The target is a Pyrobaculum protein described as "conserved within P. aerophilum".

Target sequence: MRKYVILLGIGGVGKTTLVYRLAGIVNPPAPTKRPGIYRVFAKGEWYYILDVPGQYVNDIVDTVSRIIHIFFDRALLVYDLTRADTLYALYEIAEKLCLYHKCLSAAEIWVVGNKRDLAARLGVEHKPDLSKLNAQRYVKISAIYDPLERLMELLP

Starting minibinder sequence: MTEELRRSLARLKRALEANPDLEIEEETVIADDDEDNAVVILVVRNRRTGKTYYFFVFPDGQIAPLSEQ

Here is the predicted structure of the unmutated complex.
Amino acid sequence: MRKYVILLGIGGVGKTTLVYRLAGIVNPPAPTKRPGIYRVFAKGEWYYILDVPGQYVNDIVDTVSRIIHIFFDRALLVYDLTRADTLYALYEIAEKLCLYHKCLSAAEIWVVGNKRDLAARLGVEHKPDLSKLNAQRYVKISAIYDPLERLMELLP
Amino acid sequence: MTEELRRSLARLKRALEANPDLEIEEETVIADDDEDNAVVILVVRNRRTGKTYYFFVFPDGQIAPLSEQ
Repeated sequence: MRKYVILLGIGGVGKTTLVYRLAGIVNPPAPTKRPGIYRVFAKGEWYYILDVPGQYVNDIVDTVSRIIHIFFDRALLVYDLTRADTLYALYEIAEKLCLYHKCLSAAEIWVVGNKRDLAARLGVEHKPDLSKLNAQRYVKISAIYDPLERLMELLP
Repeated sequence: MTEELRRSLARLKRALEANPDLEIEEETVIADDDEDNAVVILVVRNRRTGKTYYFFVFPDGQIAPLSEQ
């Protein structure tokens, strides 16, 4: 069985660290500004993780709009717990993905507050409004320090 | 490549070719050693506006569209 995950968030939130941990990538290539796709075998299933930079939106040219249909098993909206601007960027990303014909089509939308370790050290934590993101769950993680099996719980 | 992916890719290319403003600039197959789990990425440019689109075609035939703002 194949599972599809979309990973959203602006730069600097640790999104890349998270996807590399999940994919088992030890020596990652230099970052690019392009959307990425990562195939992960975990829990007896294949996961396809679409990693979307913050400057990209779900935009459909009229010519192809009738043949395009995308449904994700989970959307992971990632922000940095210590930086309010990364949380506010998620609200903007979610709005832009609802333009034109389709909002983000996902079975579940989870908000991921990353850098739990730093948030604890600084005593700073920005809390999301899940209703503004149509999100069903909020999870706090450390992409760097949490064990892989805990990070794997983000996959549906 | 799965049959579902091949069919969706062919339909997508046909639809893109019907629009003279759109040009397929790149086609990349991410298969490694596992053809049944391959993903295809099309990079498409609108030559009139300069806008770039990415289409990800998945093994179940779904297509994810993205465009740069």

All structures here are models, and the effect of each mutation comes from computational scoring of the interface, with nothing measured by experiment.

The first variant carries L16->A in the binder's first helix, where the leucine rests against V64 of a target helix. It is a poorer predicted binder than the starting design. Alanine keeps no steady contact with the target, probably because a methyl group is too short to reach the hydrophobic surface that leucine covers. L16 is retained.

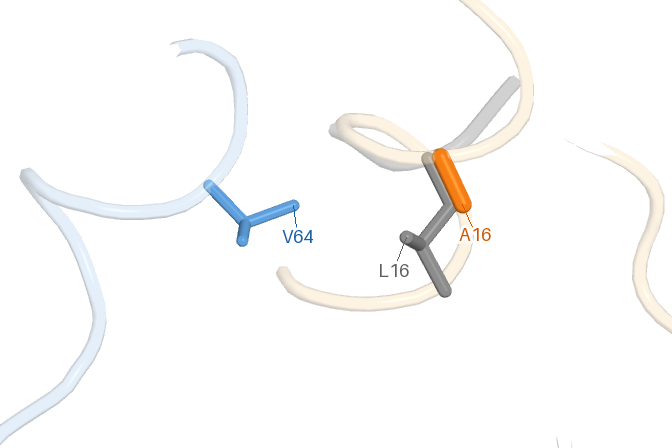
L16->A beside target V64, with the old side chain in gray, the new one in orange and the target in blue. Throughout, dashed lines are the polar contacts of just the one model drawn; the discussion ignores those that don't recur across predictions.

A64->L + S67->E alters the binder's fourth strand, where A64 touches target I70, and S67 pairs its backbone with target V57 while lying against target D59. Predicted binding is reduced relative to the start. The leucine reaches target L50 and F72 as well as I70, but the glutamate loses the backbone hydrogen bond and brings its negative charge close to target D59. Binder L16 and F55 also lose touch with target V64. Charge repulsion may outweigh the added packing, although this pair cannot separate the two effects.

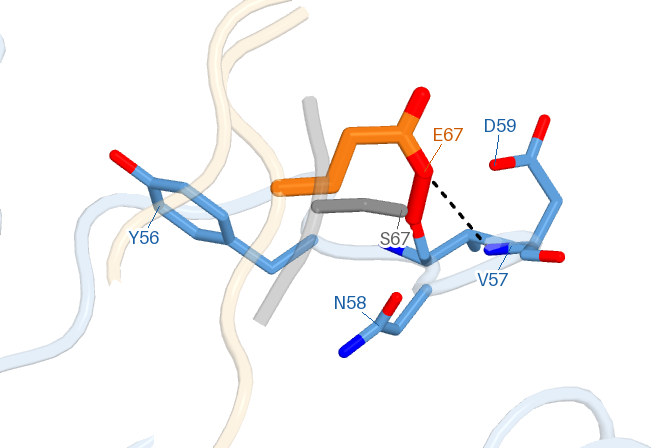
S67->E in the double mutant, with target Y56, V57, N58 and D59.

S67->E is next made alone, replacing the same serine beside target V57 and D59. This variant is predicted to bind worse than the start, and its position on the target cannot be modelled with confidence. The glutamate is therefore unfavorable by itself, plausibly because it puts one carboxylate next to another at a site of backbone pairing.

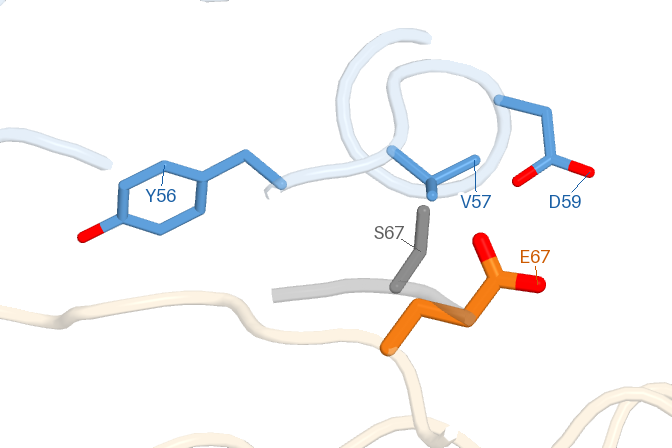
S67->E alone, with target Y56, V57 and D59.

F56->E replaces a phenylalanine in the binder's third strand that lies across target P35, I37 and L50. The mutation is predicted to impair binding severely, and no reliable complex emerges. Those target side chains are nonpolar, so a buried glutamate would likely shed its water without finding a charged partner in return. The starting design remains the best so far.

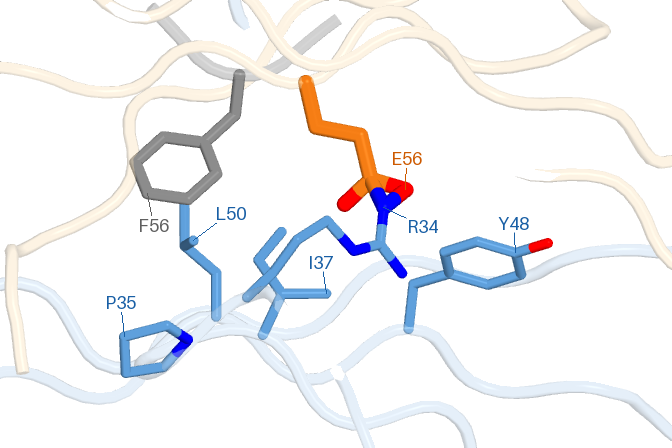
F56->E among target R34, P35, I37, Y48 and L50.

On the same strand, Y54->W replaces a tyrosine that hydrogen-bonds to target R34 and sits against target R34, P35 and Y56. Predicted binding is improved, and this variant becomes the best design so far. Tryptophan stays against R34 and P35 but gives up the hydrogen bond and the Y56 contact, so the contacts alone do not explain the gain. Its broader ring may simply cover the arginine and proline more effectively.

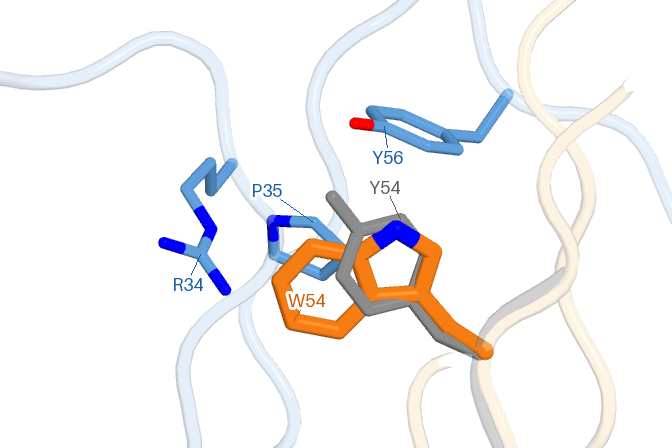
Y54->W with target R34, P35 and Y56.

With W54 in place, I30->Q changes a residue of the binder's first strand that only grazes target I37 and R39. Predicted binding is essentially unchanged, and the mutation is not kept. Glutamine forms a hydrogen bond to the backbone of target I37, while binder A31 and N37 lose their backbone hydrogen bonds to target R39, and N37 leaves target W46. The gain and the losses appear to cancel.

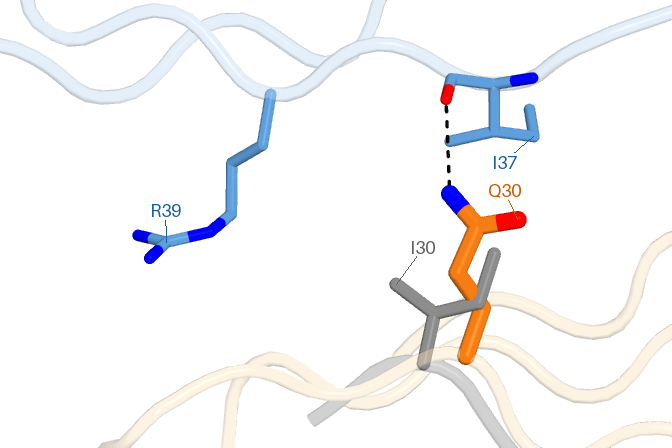
I30->Q beside target I37 and R39.

A64->T exchanges the binder alanine that touches target I70 for a branched, hydroxyl-bearing residue. By the score, the variant is far inferior to the best design so far. There is no trustworthy model of its contacts, but the site is lined by hydrophobic target side chains, where a hydroxyl group would probably lack a hydrogen-bonding partner.

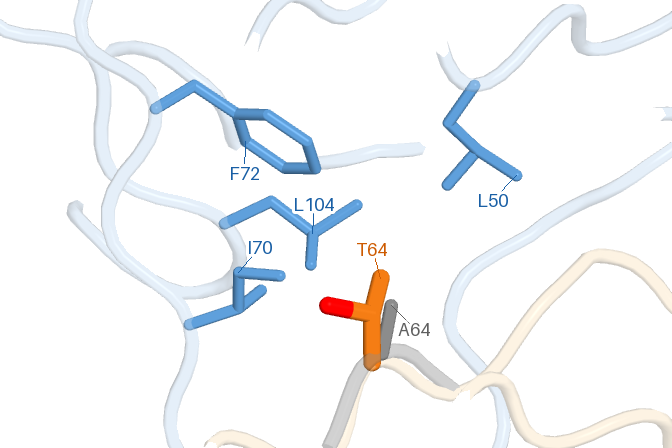
A64->T superimposed on the earlier design's pose, with target L50, I70, F72 and L104.

In F58->L, the binder's third strand trades an aromatic ring that spans target Y4, I37, Y48 and I70 for a branched aliphatic group. The result is a poorer predicted binder. Of those partners leucine retains only Y4, and binder D60 loses its hydrogen bond to that tyrosine, among other contacts lost and gained nearby and farther off. Leucine seems to lack the reach or shape to fill this broad site.

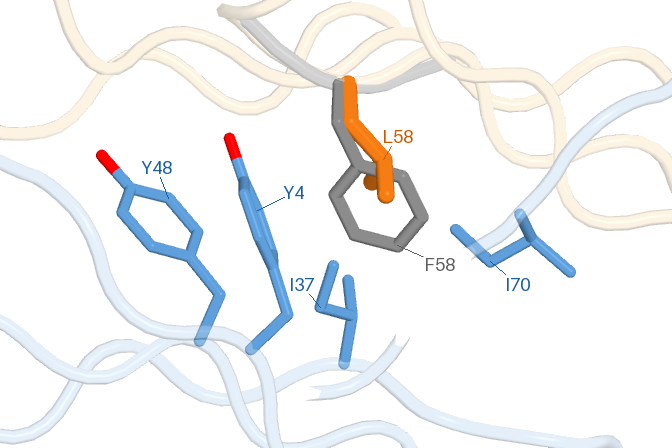
F58->L among target Y4, I37, Y48 and I70.

L16->A + V43->N shortens the helix leucine that meets target V64 and replaces a second-strand valine at the fringe of target R34. Together they are predicted to impair binding, and neither is kept. A16 only brushes target V64, and N43 finds no steady partner. The salt bridge from binder E26 to target R34 disappears, although binder N19 gains a hydrogen bond to target T63. Since L16->A was unfavorable alone, it may account for the decline, leaving the role of V43->N uncertain.

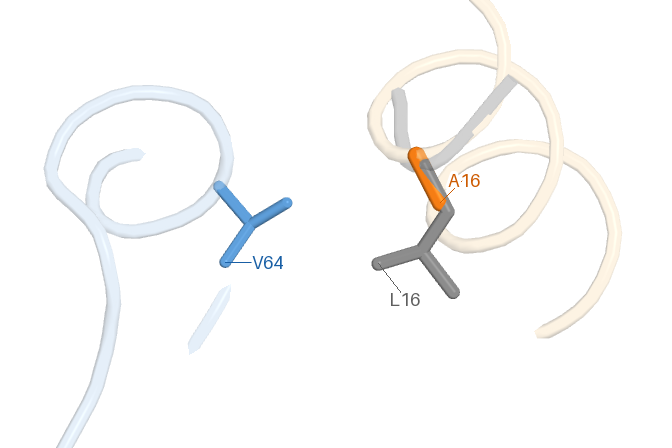
L16->A in the double mutant, next to target V64.

D60->W falls in a binder loop, where the aspartate lies against target Y4 and hydrogen-bonds to it. This variant is predicted to bind far worse than the best design so far, and its placement on the target is uncertain. Tryptophan cannot accept a hydrogen bond as a carboxylate does, and its bulk may also be hard to fit into the short turn between strands.

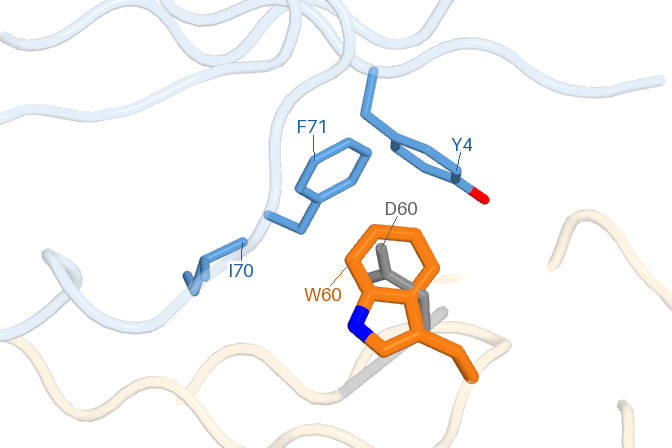
D60->W with target Y4, I70 and F71.

W54->V + F56->Y changes neighboring aromatics on the binder's third strand, the first covering target R34 and P35 and the second target P35, I37 and L50. Predicted binding is sharply reduced, with no dependable structure for the complex, so W54 and F56 stay. Valine offers much less surface than tryptophan, and tyrosine brings a hydroxyl into a nonpolar patch. Either or both could be responsible.

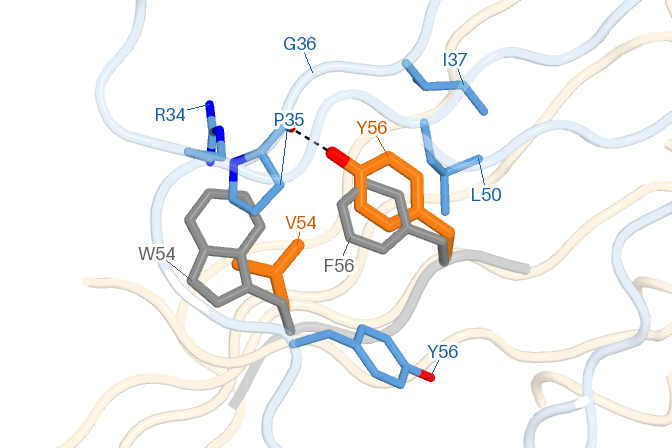
W54->V + F56->Y with target R34, P35, G36, I37, L50 and Y56.

P65->G removes a proline in the binder's fourth strand that contacts target I60 and I68. The variant is superior by the score and becomes the best design so far, now carrying W54 and G65. Glycine makes only glancing contact with target N58, I60 and I68. Elsewhere, binder Y53 meets target I60 and binder W54 gains packing and a hydrogen bond with target Y56, while binder Q69 lets go of target K96. Releasing the proline's backbone constraint may allow the sheet to settle more closely on the target.

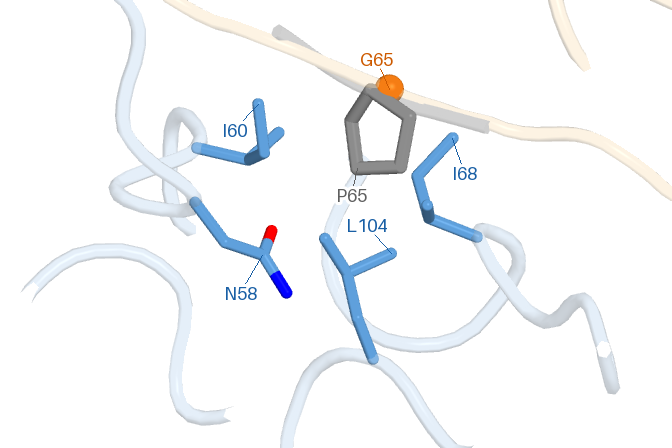
P65->G with target N58, I60, I68 and L104.

A31->L enlarges a binder loop residue that makes a backbone hydrogen bond to target R39. It leaves predicted binding about the same and is not carried forward. Leucine leans on target R39 and Y48 in place of that bond, and the surrounding polar network rearranges. The salt bridge to target R39 passes from binder D32 to D33, and binder N37 loses its hydrogen bond to target R2. The loop apparently trades one set of interactions for another of similar worth.

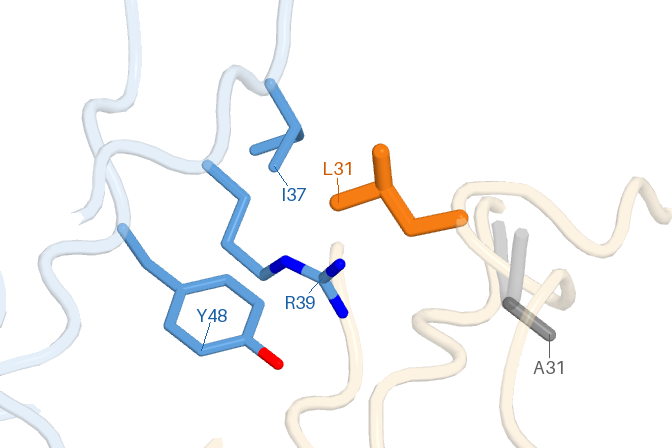
A31->L near target I37, R39 and Y48.

I30->L + F58->M combines a change at the isoleucine that skims target I37 and R39 with one at the phenylalanine that spans target Y4, I37, Y48 and I70. This is a better predicted binder, and both mutations join the best design so far. L30 makes a backbone hydrogen bond to target R39, while M58 keeps target Y4, I37 and I70 and gives up Y48. The long, flexible methionine may fit where leucine at 58 did not, but neither mutation is tested alone, so the gain belongs to the pair.

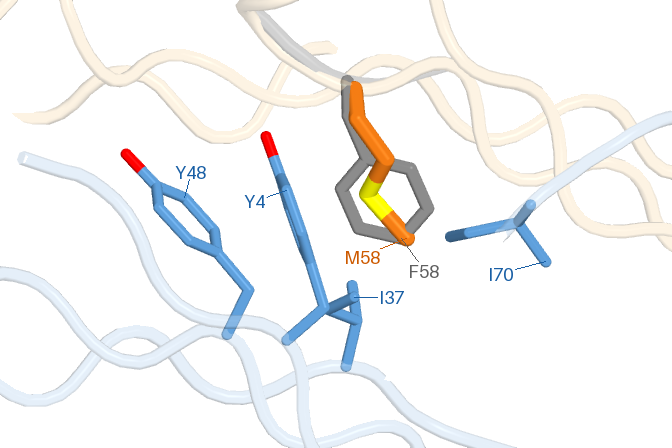
F58->M among target Y4, I37, Y48 and I70.

P59->L replaces the binder's adjacent loop proline, which nestles against target R2 and Y48. Compared with the new best design, it is a much poorer predicted binder. Leucine keeps R2 but not Y48, and hydrogen bonds are lost between binder L30 and target R39 and between binder N37 and target R2. Such scattered losses suggest that the proline shapes a turn that helps position this whole edge of the interface.

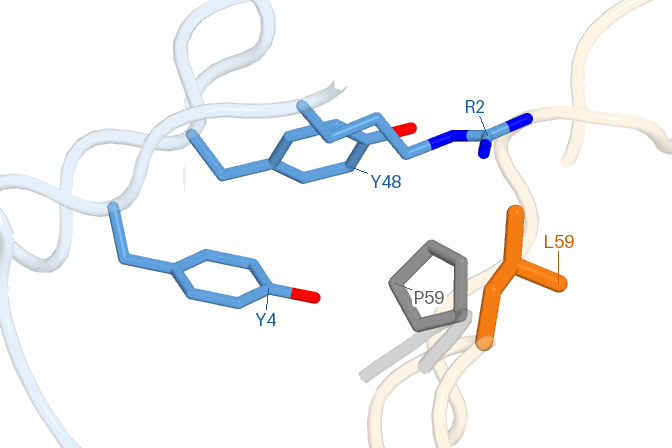
P59->L with target R2, Y4 and Y48.

P59->D puts a negative charge in place of the same proline beside target R2 and Y48. Predicted binding is greatly reduced. The aspartate does form a salt bridge with R2 and a hydrogen bond to Y48, yet binder L30 and A31 lose their backbone hydrogen bonds to target R39, and binder N37 leaves target W46. With both a nonpolar and a charged replacement faring badly, the likeliest explanation is that the ring's shape and rigidity matter more than new local bonds.

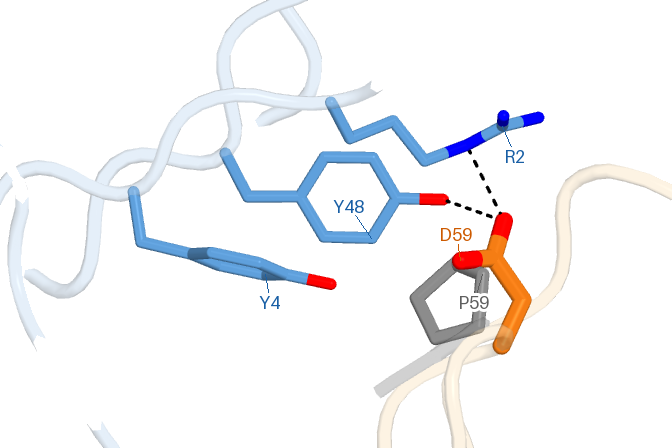
P59->D with target R2, Y4 and Y48.

A64->E introduces a carboxylate where the binder's alanine meets target I70. The variant is predicted to bind far worse and yields no convincing bound arrangement, so A64 stays. Threonine behaved similarly, whereas leucine could be modelled against the target in its double mutant. This suggests that polarity in a hydrophobic site, more than size alone, is the difficulty.

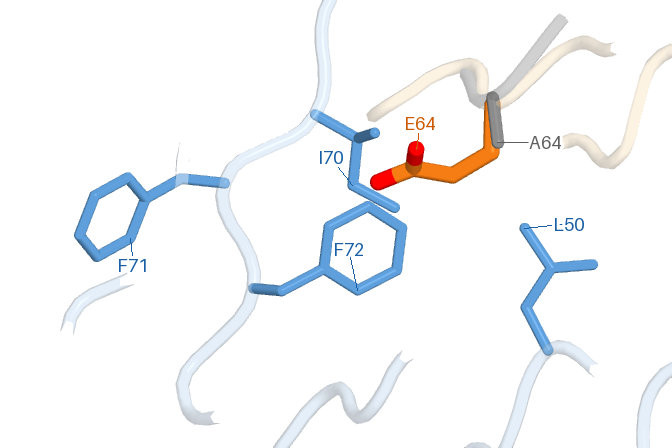
A64->E superimposed on the earlier design's pose, with target L50, I70, F71 and F72.

The best design overall carries I30->L + Y54->W + F58->M + P65->G. It is a far better predicted binder than the start, and its interface is modelled with confidence.

Final sequence: MTEELRRSLARLKRALEANPDLEIEEETVLADDDEDNAVVILVVRNRRTGKTYWFFVMPDGQIAGLSEQ

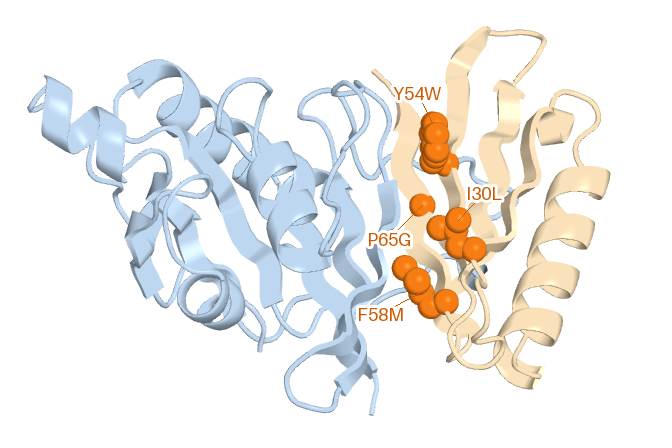
The final complex, with the target in pale blue, the binder in pale orange and the side chains that differ from the start as orange spheres.

For this target, the predictions favor a hydrophobic sheet face built around the binder's third strand. Position 54 suits a large aromatic over target R34 and P35, position 56 a phenylalanine on target P35, I37 and L50, and position 58 a nonpolar side chain able to reach target Y4, I37 and I70, with methionine doing best when paired with L30. Binder L16 extends the hydrophobic contact to target V64, and A64 keeps a nonpolar surface against target I70.

Around this center, the models favor backbone pairing between binder S67 and target V57, a hydrogen bond from binder D60 to target Y4, and a polar network linking the loop after the first strand to target R2, R39 and Y48. Proline is preferred in the turn at binder position 59, while glycine does better than proline in the strand at 65. The predictions argue against polar or charged groups at binder positions 56 and 64, an acidic residue at 67 beside target D59, a short side chain at 16 and a bulky aromatic at 60. They also give little reason to add a local contact at the cost of the hydrogen bonds around it.